The target is a DUF6455 domain-containing protein from Alphaproteobacteria.

Target sequence: MQFGAQHWPQTDRVWRQFALMDLVMERMDVDQVLAARKSGGTAMAAARATCLSCPLHRECRSRLAHNCASTHLKQLCPNASFFEDCRRMRPQA

Starting nanobody, numbered sequentially rather than by an antibody scheme: DVQLVESGGGLVQPGGSLRLSCAASGFTSSIITMGWFRQAPGKEREFIGAINVGYGDTYYAISERGRFTISRDNSKNTLYLQMNSLRPEDTAVYYCAAMTRVRGPGGGYKIRRYWGQGTLVTVSS

All structures and binding effects here are computed, not measured.

If tryptophan in place of Tyr109 is engineered into this binder, the target is predicted to find it an essentially unchanged partner. In CDR3, the tyrosine lies against target Leu23 and Glu26, while the larger ring keeps only Leu23. The starting design remains the reference, the best so far, on which each round builds.

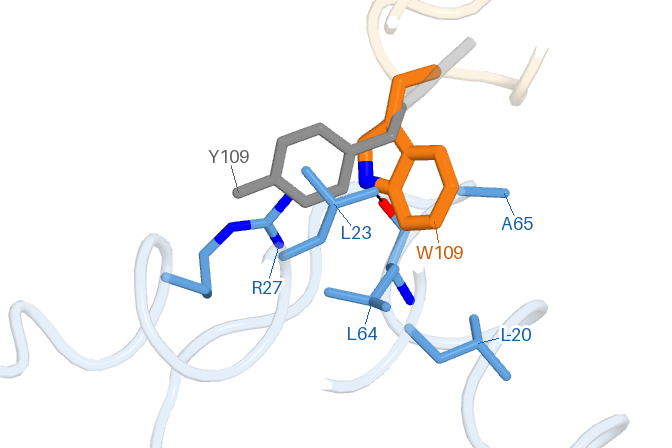
Tryptophan (orange) in place of Tyr109 (gray), with target residues including Leu23 and Leu64 in blue. Dashes in these pictures mark polar contacts in a single prediction; only those that persist from model to model count as bonds in the text.

When histidine goes in place of Tyr55, binding should persist about unchanged. This CDR2 position still meets target Gln32 and adds Val33, but framework contacts with target Val14 and Phe18 are lost, so the changes may offset each other.

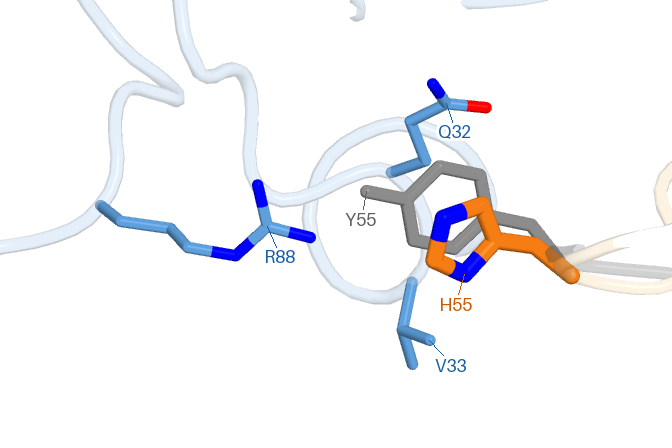
Histidine in place of Tyr55, near target Gln32 and Val33.

Tryptophan in place of Met99: no real change in predicted binding. Either CDR3 side chain covers target Trp15, Phe18 and Ala19, so the added bulk finds no new partner.

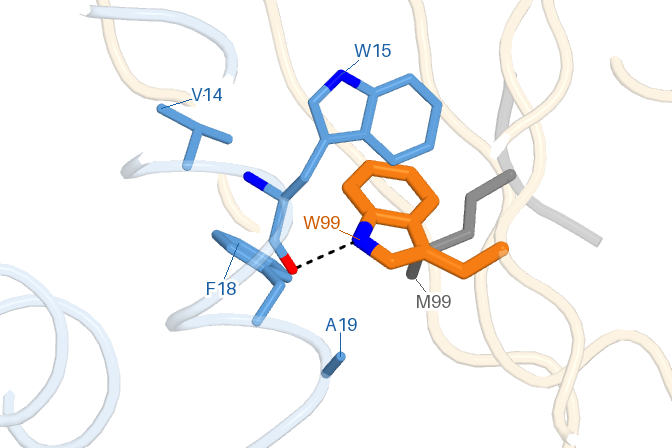
Tryptophan in place of Met99, with target Trp15, Phe18 and Ala19.

Carrying valine in place of Met99, the binder is expected to match the reference. Valine keeps target Trp15 and Ala19 but loses Phe18, while CDR3 gains backbone hydrogen bonds elsewhere. The position seems to accept hydrophobic residues of quite different sizes.

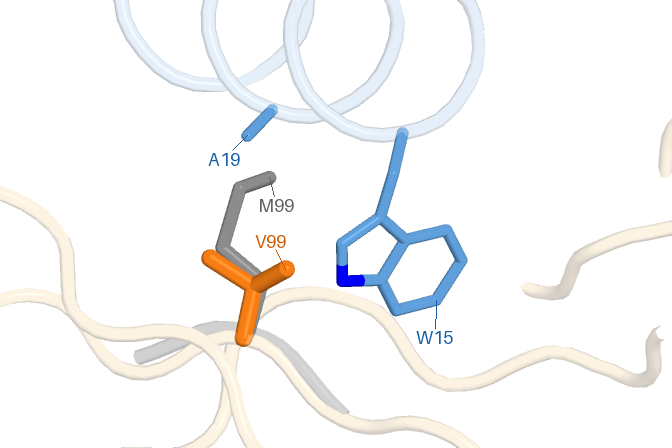
Valine in place of Met99, beside target Trp15 and Ala19.

With tyrosine in place of Gly106, the target should find the binder neither tighter nor looser. The CDR3 glycine only grazes target Asn67, and the tyrosine only grazes Ala65. None of the swaps so far is kept.

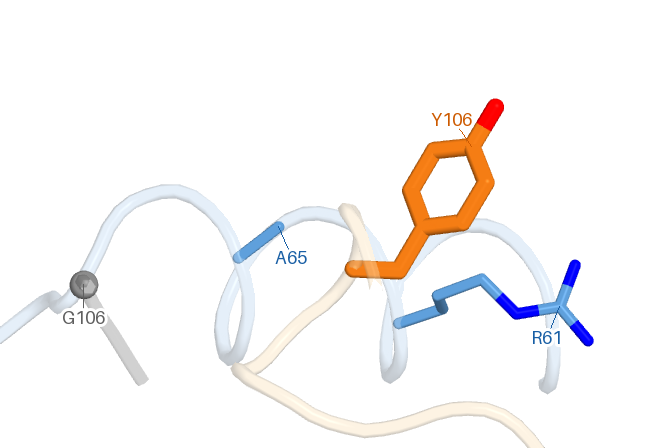
Tyrosine in place of Gly106, with target Arg61 and Ala65.

When leucine in place of Tyr109 and glutamate in place of Arg113 are applied together, predicted binding strengthens greatly. Binder Arg113 pairs with target Asp12 and leans on Trp15, whereas Glu113 forms a salt bridge with target Arg16 in a shifted pose. Binder Leu109 keeps target Glu26, gives up Leu23 and gains a backbone-to-backbone hydrogen bond with Leu64. The new charge pairing and backbone bond plausibly seat CDR3 better, though neither swap can be credited alone. This design becomes the reference.

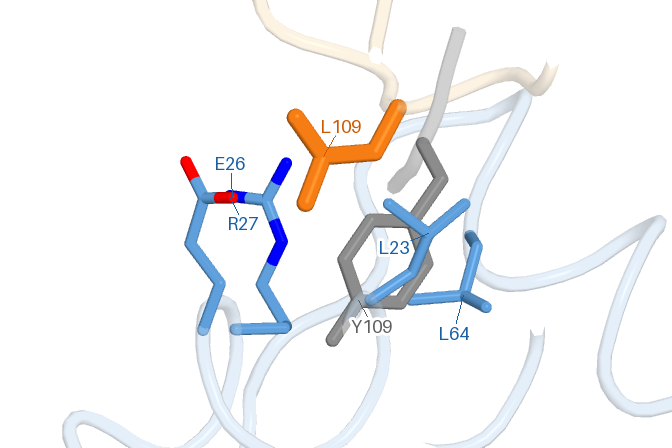
Leucine in place of Tyr109, among target Leu23, Glu26 and Leu64.

Serine in place of Asn52: a far better binder, by prediction. Both CDR2 residues touch target Phe18 and hydrogen-bond to Asp22, so the local contacts do not explain the gain. The shorter serine may let the loop settle closer, since binder Tyr55 now reaches target Ala35. The swap joins the reference.

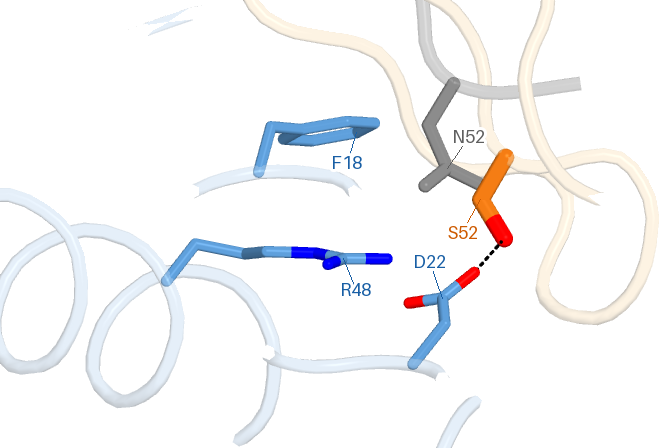
Serine in place of Asn52, with target Phe18, Asp22 and Arg48.

Carrying proline in place of Ile51, the binder is severely impaired in modelled binding relative to the reference. Either residue only brushes target Phe18, but its neighbors suffer: binder Ser52 loses target Phe18 and the Asp22 hydrogen bond, and binder Ala50 loses target Trp15. Proline, with its constrained backbone and no amide hydrogen, probably distorts the strand that presents them. It is dropped.

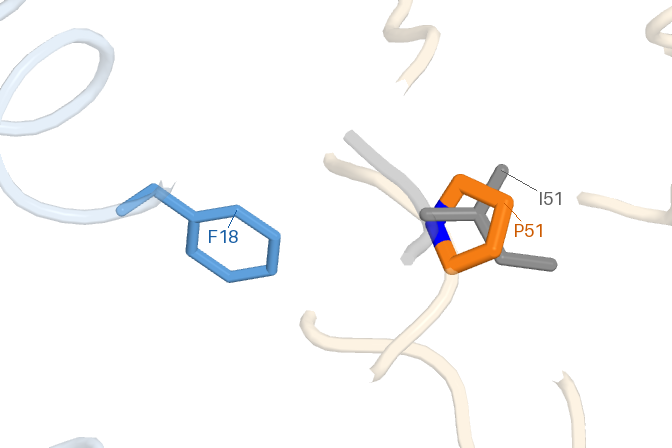
Proline in place of Ile51, with target Phe18.

If glycine in place of Ala98 and lysine in place of Arg101 are built in, the target should find much the same partner. Binder position 98 hardly meets target Trp15 either way. Lysine, also long and positive, preserves arginine's contact with target Leu23 and its salt bridge to Glu26. The reference stands.

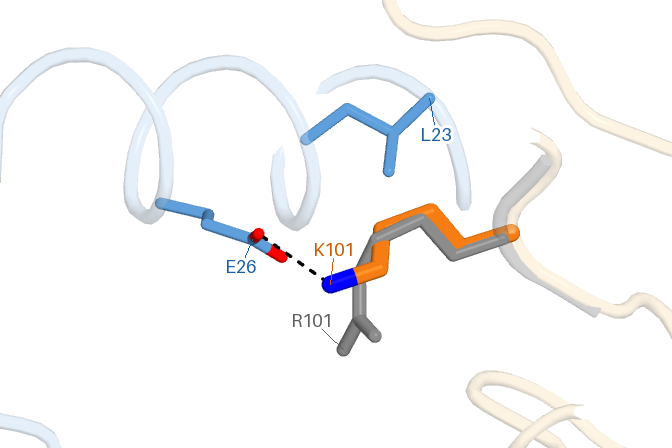
Lysine in place of Arg101, beside target Leu23 and Glu26.

When methionine in place of Ile32 and lysine in place of Arg103 are applied, binding should stay about level. In CDR1, methionine extends from target Leu23 to Ala19 and Asp22, while in CDR3 the lysine gives up a salt bridge to target Glu26. Gain and loss may cancel, or both may be minor. Neither swap is kept.

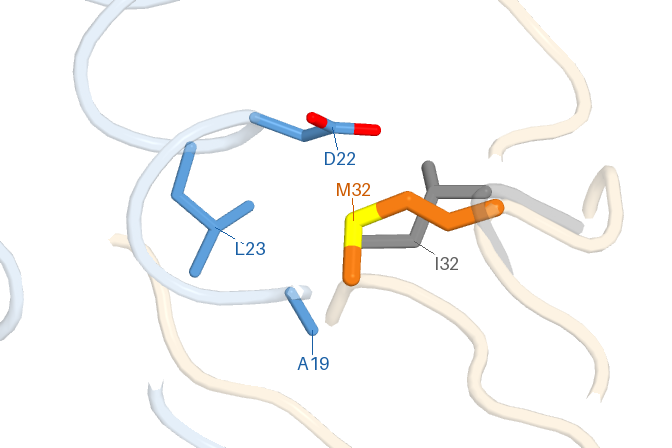
Methionine in place of Ile32, with target Ala19, Asp22 and Leu23.

Phenylalanine in place of Thr33 and leucine in place of Gly35: a worse predicted binder. Binder position 33 keeps target Phe18 but trades Trp15 for Arg48, and the leucine presses against Trp15 where glycine left room. The pose shifts, and binder Phe37 loses that tryptophan. The combined CDR1 bulk may crowd this patch, and the pair is discarded.

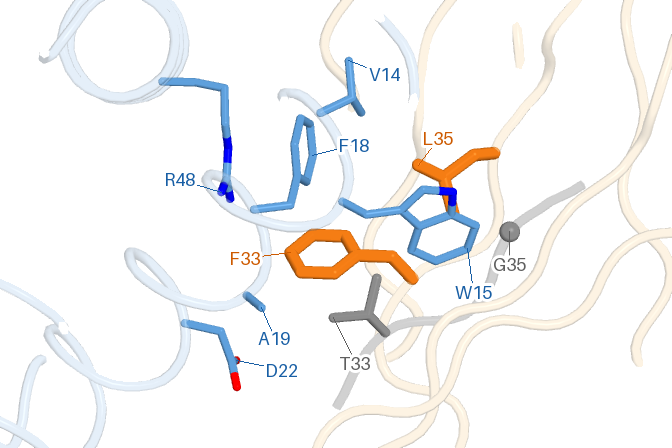
Phenylalanine in place of Thr33 and leucine in place of Gly35, with target Trp15, Phe18 and Arg48.

Carrying glycine in place of Met34 and valine in place of Leu109, the binder is computed to be on a par with the reference, which stays. Binder position 34 has little contact with the target. Valine exchanges target Glu26 for Leu23 and Leu64 and retains the backbone bond to Leu64, which may matter more than the side chain's exact shape.

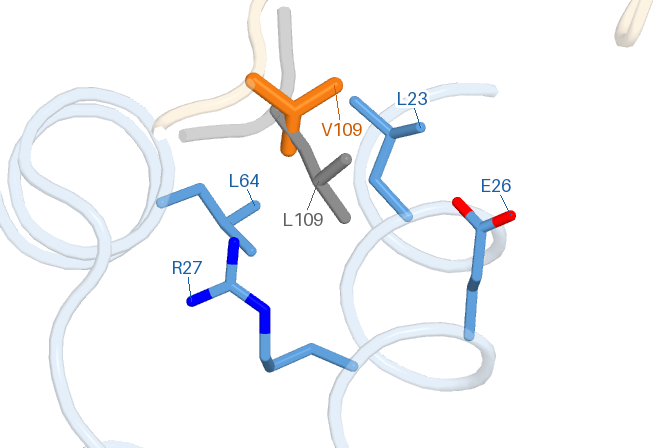
Valine in place of Leu109, among target Leu23, Glu26 and Leu64.

Given serine in place of Gly106, the target is expected to find an equivalent partner. The hydrogen bond to target Asn67 comes from the binder's backbone and survives, which likely explains the indifference. Glycine stays.

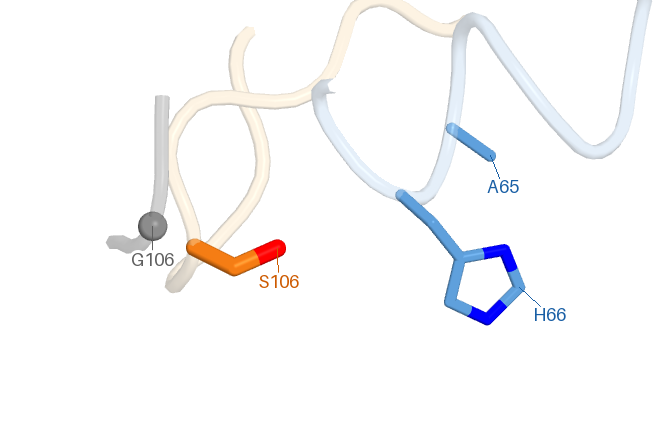
Serine in place of Gly106, near target Ala65 and His66.

When isoleucine goes in place of Tyr59, binding should hold roughly steady. This CDR2 position loses target Val14 but still covers target Phe18 and Leu52, suggesting that an aliphatic side chain can serve as well as a ring. The reference is unaltered.

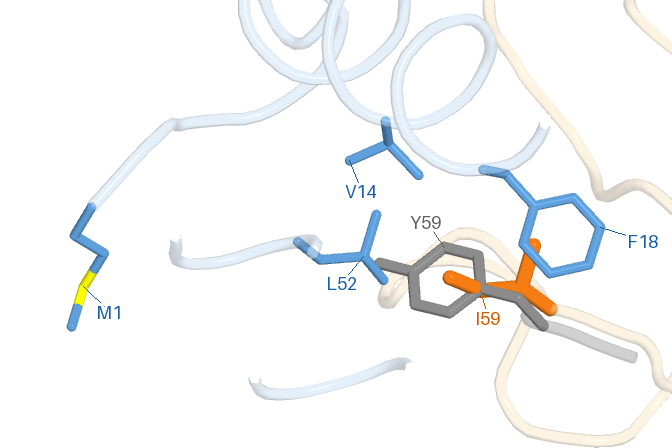
Isoleucine in place of Tyr59, with target Val14, Phe18 and Leu52.

Valine in place of Tyr55 and tryptophan in place of Glu113: weaker predicted binding. Valine keeps target Met25, Gln32 and Met44 and adds Ala36, but loses Asp22 and Ala35. Tryptophan rests against target Arg16 and cannot pair with its charge. The lost salt bridge is a plausible cause, though the swaps are not separated, and both are dropped.

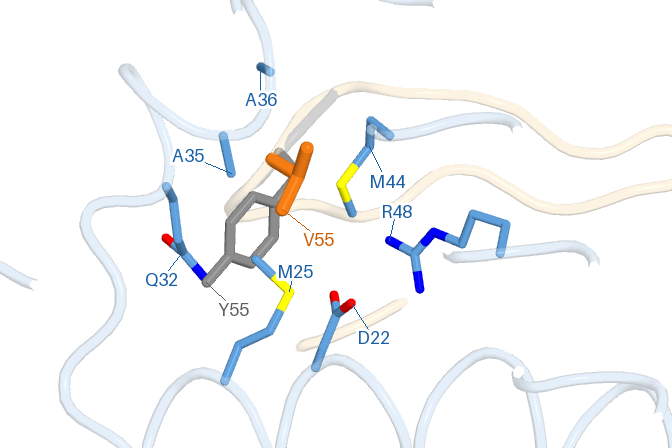
Valine in place of Tyr55, with target Met25, Gln32, Ala36 and Met44.

Carrying glutamate in place of Tyr55 and leucine in place of Gly106, the binder falls behind the reference in predicted binding. Glutamate gains a hydrogen bond to target Gln32 and a salt bridge to Arg48, yet sits close to the like-charged Asp22. Binder position 106 loses its backbone bond to target Asn67. Repulsion, the missing bond or both may outweigh the gains, and the pair is not kept.

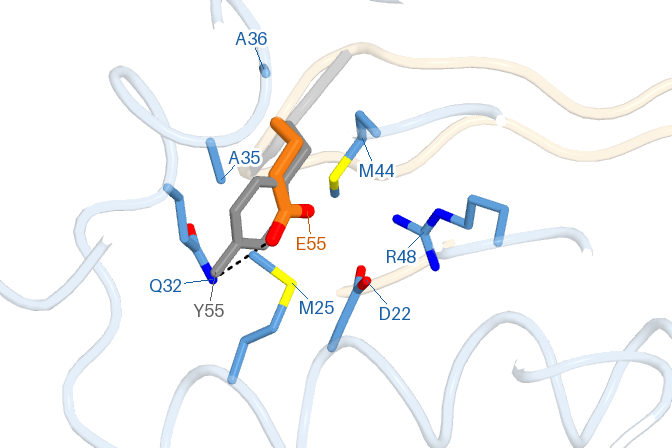
Glutamate in place of Tyr55, with target Asp22, Gln32 and Arg48.

If threonine in place of Tyr55 and tyrosine in place of Gly106 are introduced, the target should find the binder about as tight as before. Threonine reaches only target Gln32 and Met44, while binder Tyr106 keeps the backbone bond to target Asn67. The ring at binder position 55 thus appears dispensable, so its removal alone is unlikely to explain the two preceding losses. The reference holds.

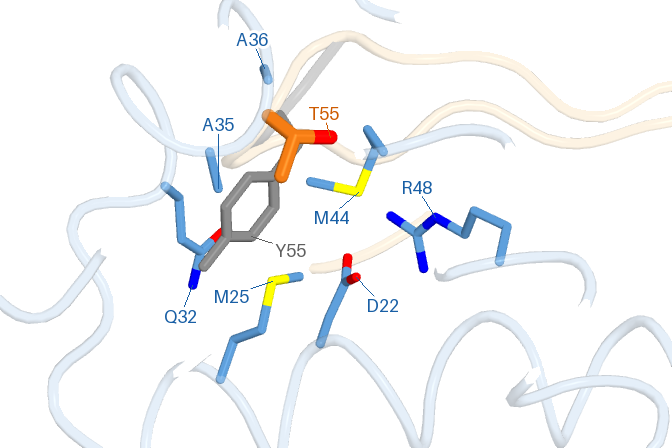
Threonine in place of Tyr55, near target Gln32 and Met44.

When tryptophan is put in place of Tyr59, binding should remain much the same. The larger ring keeps target Phe18 and Leu52 and exchanges Val14 for Arg48 and Ala49. As with isoleucine, covering the shared hydrophobic patch seems sufficient, and the swap is not adopted.

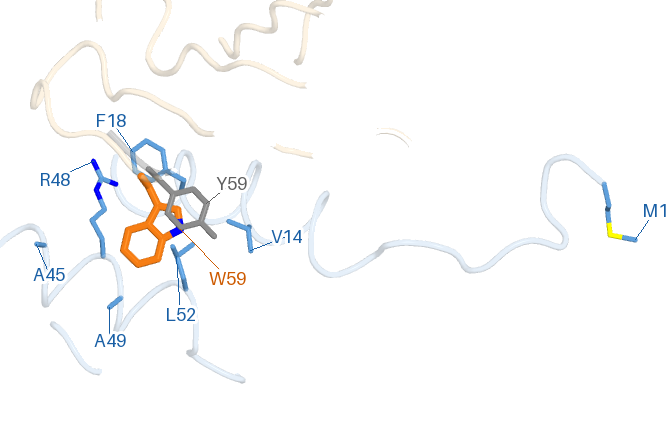
Tryptophan in place of Tyr59, with target Phe18, Arg48, Ala49 and Leu52.

The best design in the series carries serine in place of Asn52, leucine in place of Tyr109 and glutamate in place of Arg113. It is predicted to bind far better than the start, with a confidently modelled interface.

Final sequence: DVQLVESGGGLVQPGGSLRLSCAASGFTSSIITMGWFRQAPGKEREFIGAISVGYGDTYYAISERGRFTISRDNSKNTLYLQMNSLRPEDTAVYYCAAMTRVRGPGGGLKIREYWGQGTLVTVSS

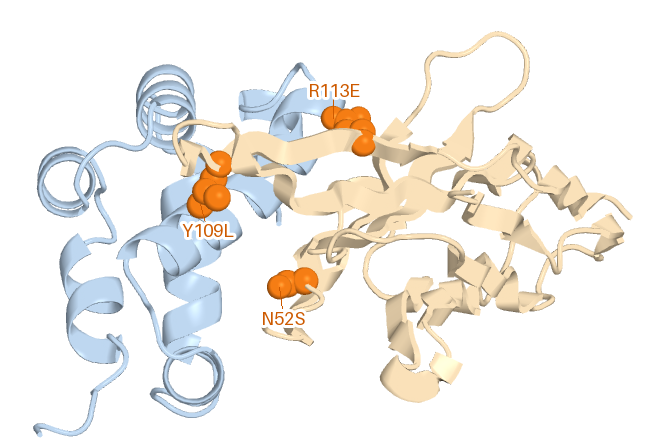
The whole final complex, with the target pale blue, the binder pale orange and side chains that differ from the start as orange spheres.

The predictions favor a binder that fits closely around the target's helical Trp15 and Phe18. Binder Thr33, Ala50 and Ala97 supply small side chains there, while Phe37, Phe47, Tyr59 and Met99 supply larger hydrophobic surfaces. Hydrophobic residues of varied size are tolerated at binder position 59 and, in the starting design, at 99. Binder position 52 does better with a small serine than with asparagine as the hydrogen-bond partner for target Asp22. Position 55, facing target Gln32 and Met44, seems to accept uncharged polar residues large or small.

Around that core, the models favor complementary charges: binder Glu113 for target Arg16, binder Arg101 and Arg103 for target Glu26, and, though never varied, binder Arg45 and Asp57 for target Asp12 and Arg48 respectively. They also favor CDR3 backbone bonds to target Leu64 and Asn67, with leucine or valine at binder position 109.

The clearest thing to avoid is proline at binder position 51. On the evidence of paired swaps only, the predictions also disfavor added bulk at binder positions 33 and 35, giving up the charge at 113, and an acid at 55 combined with leucine at 106.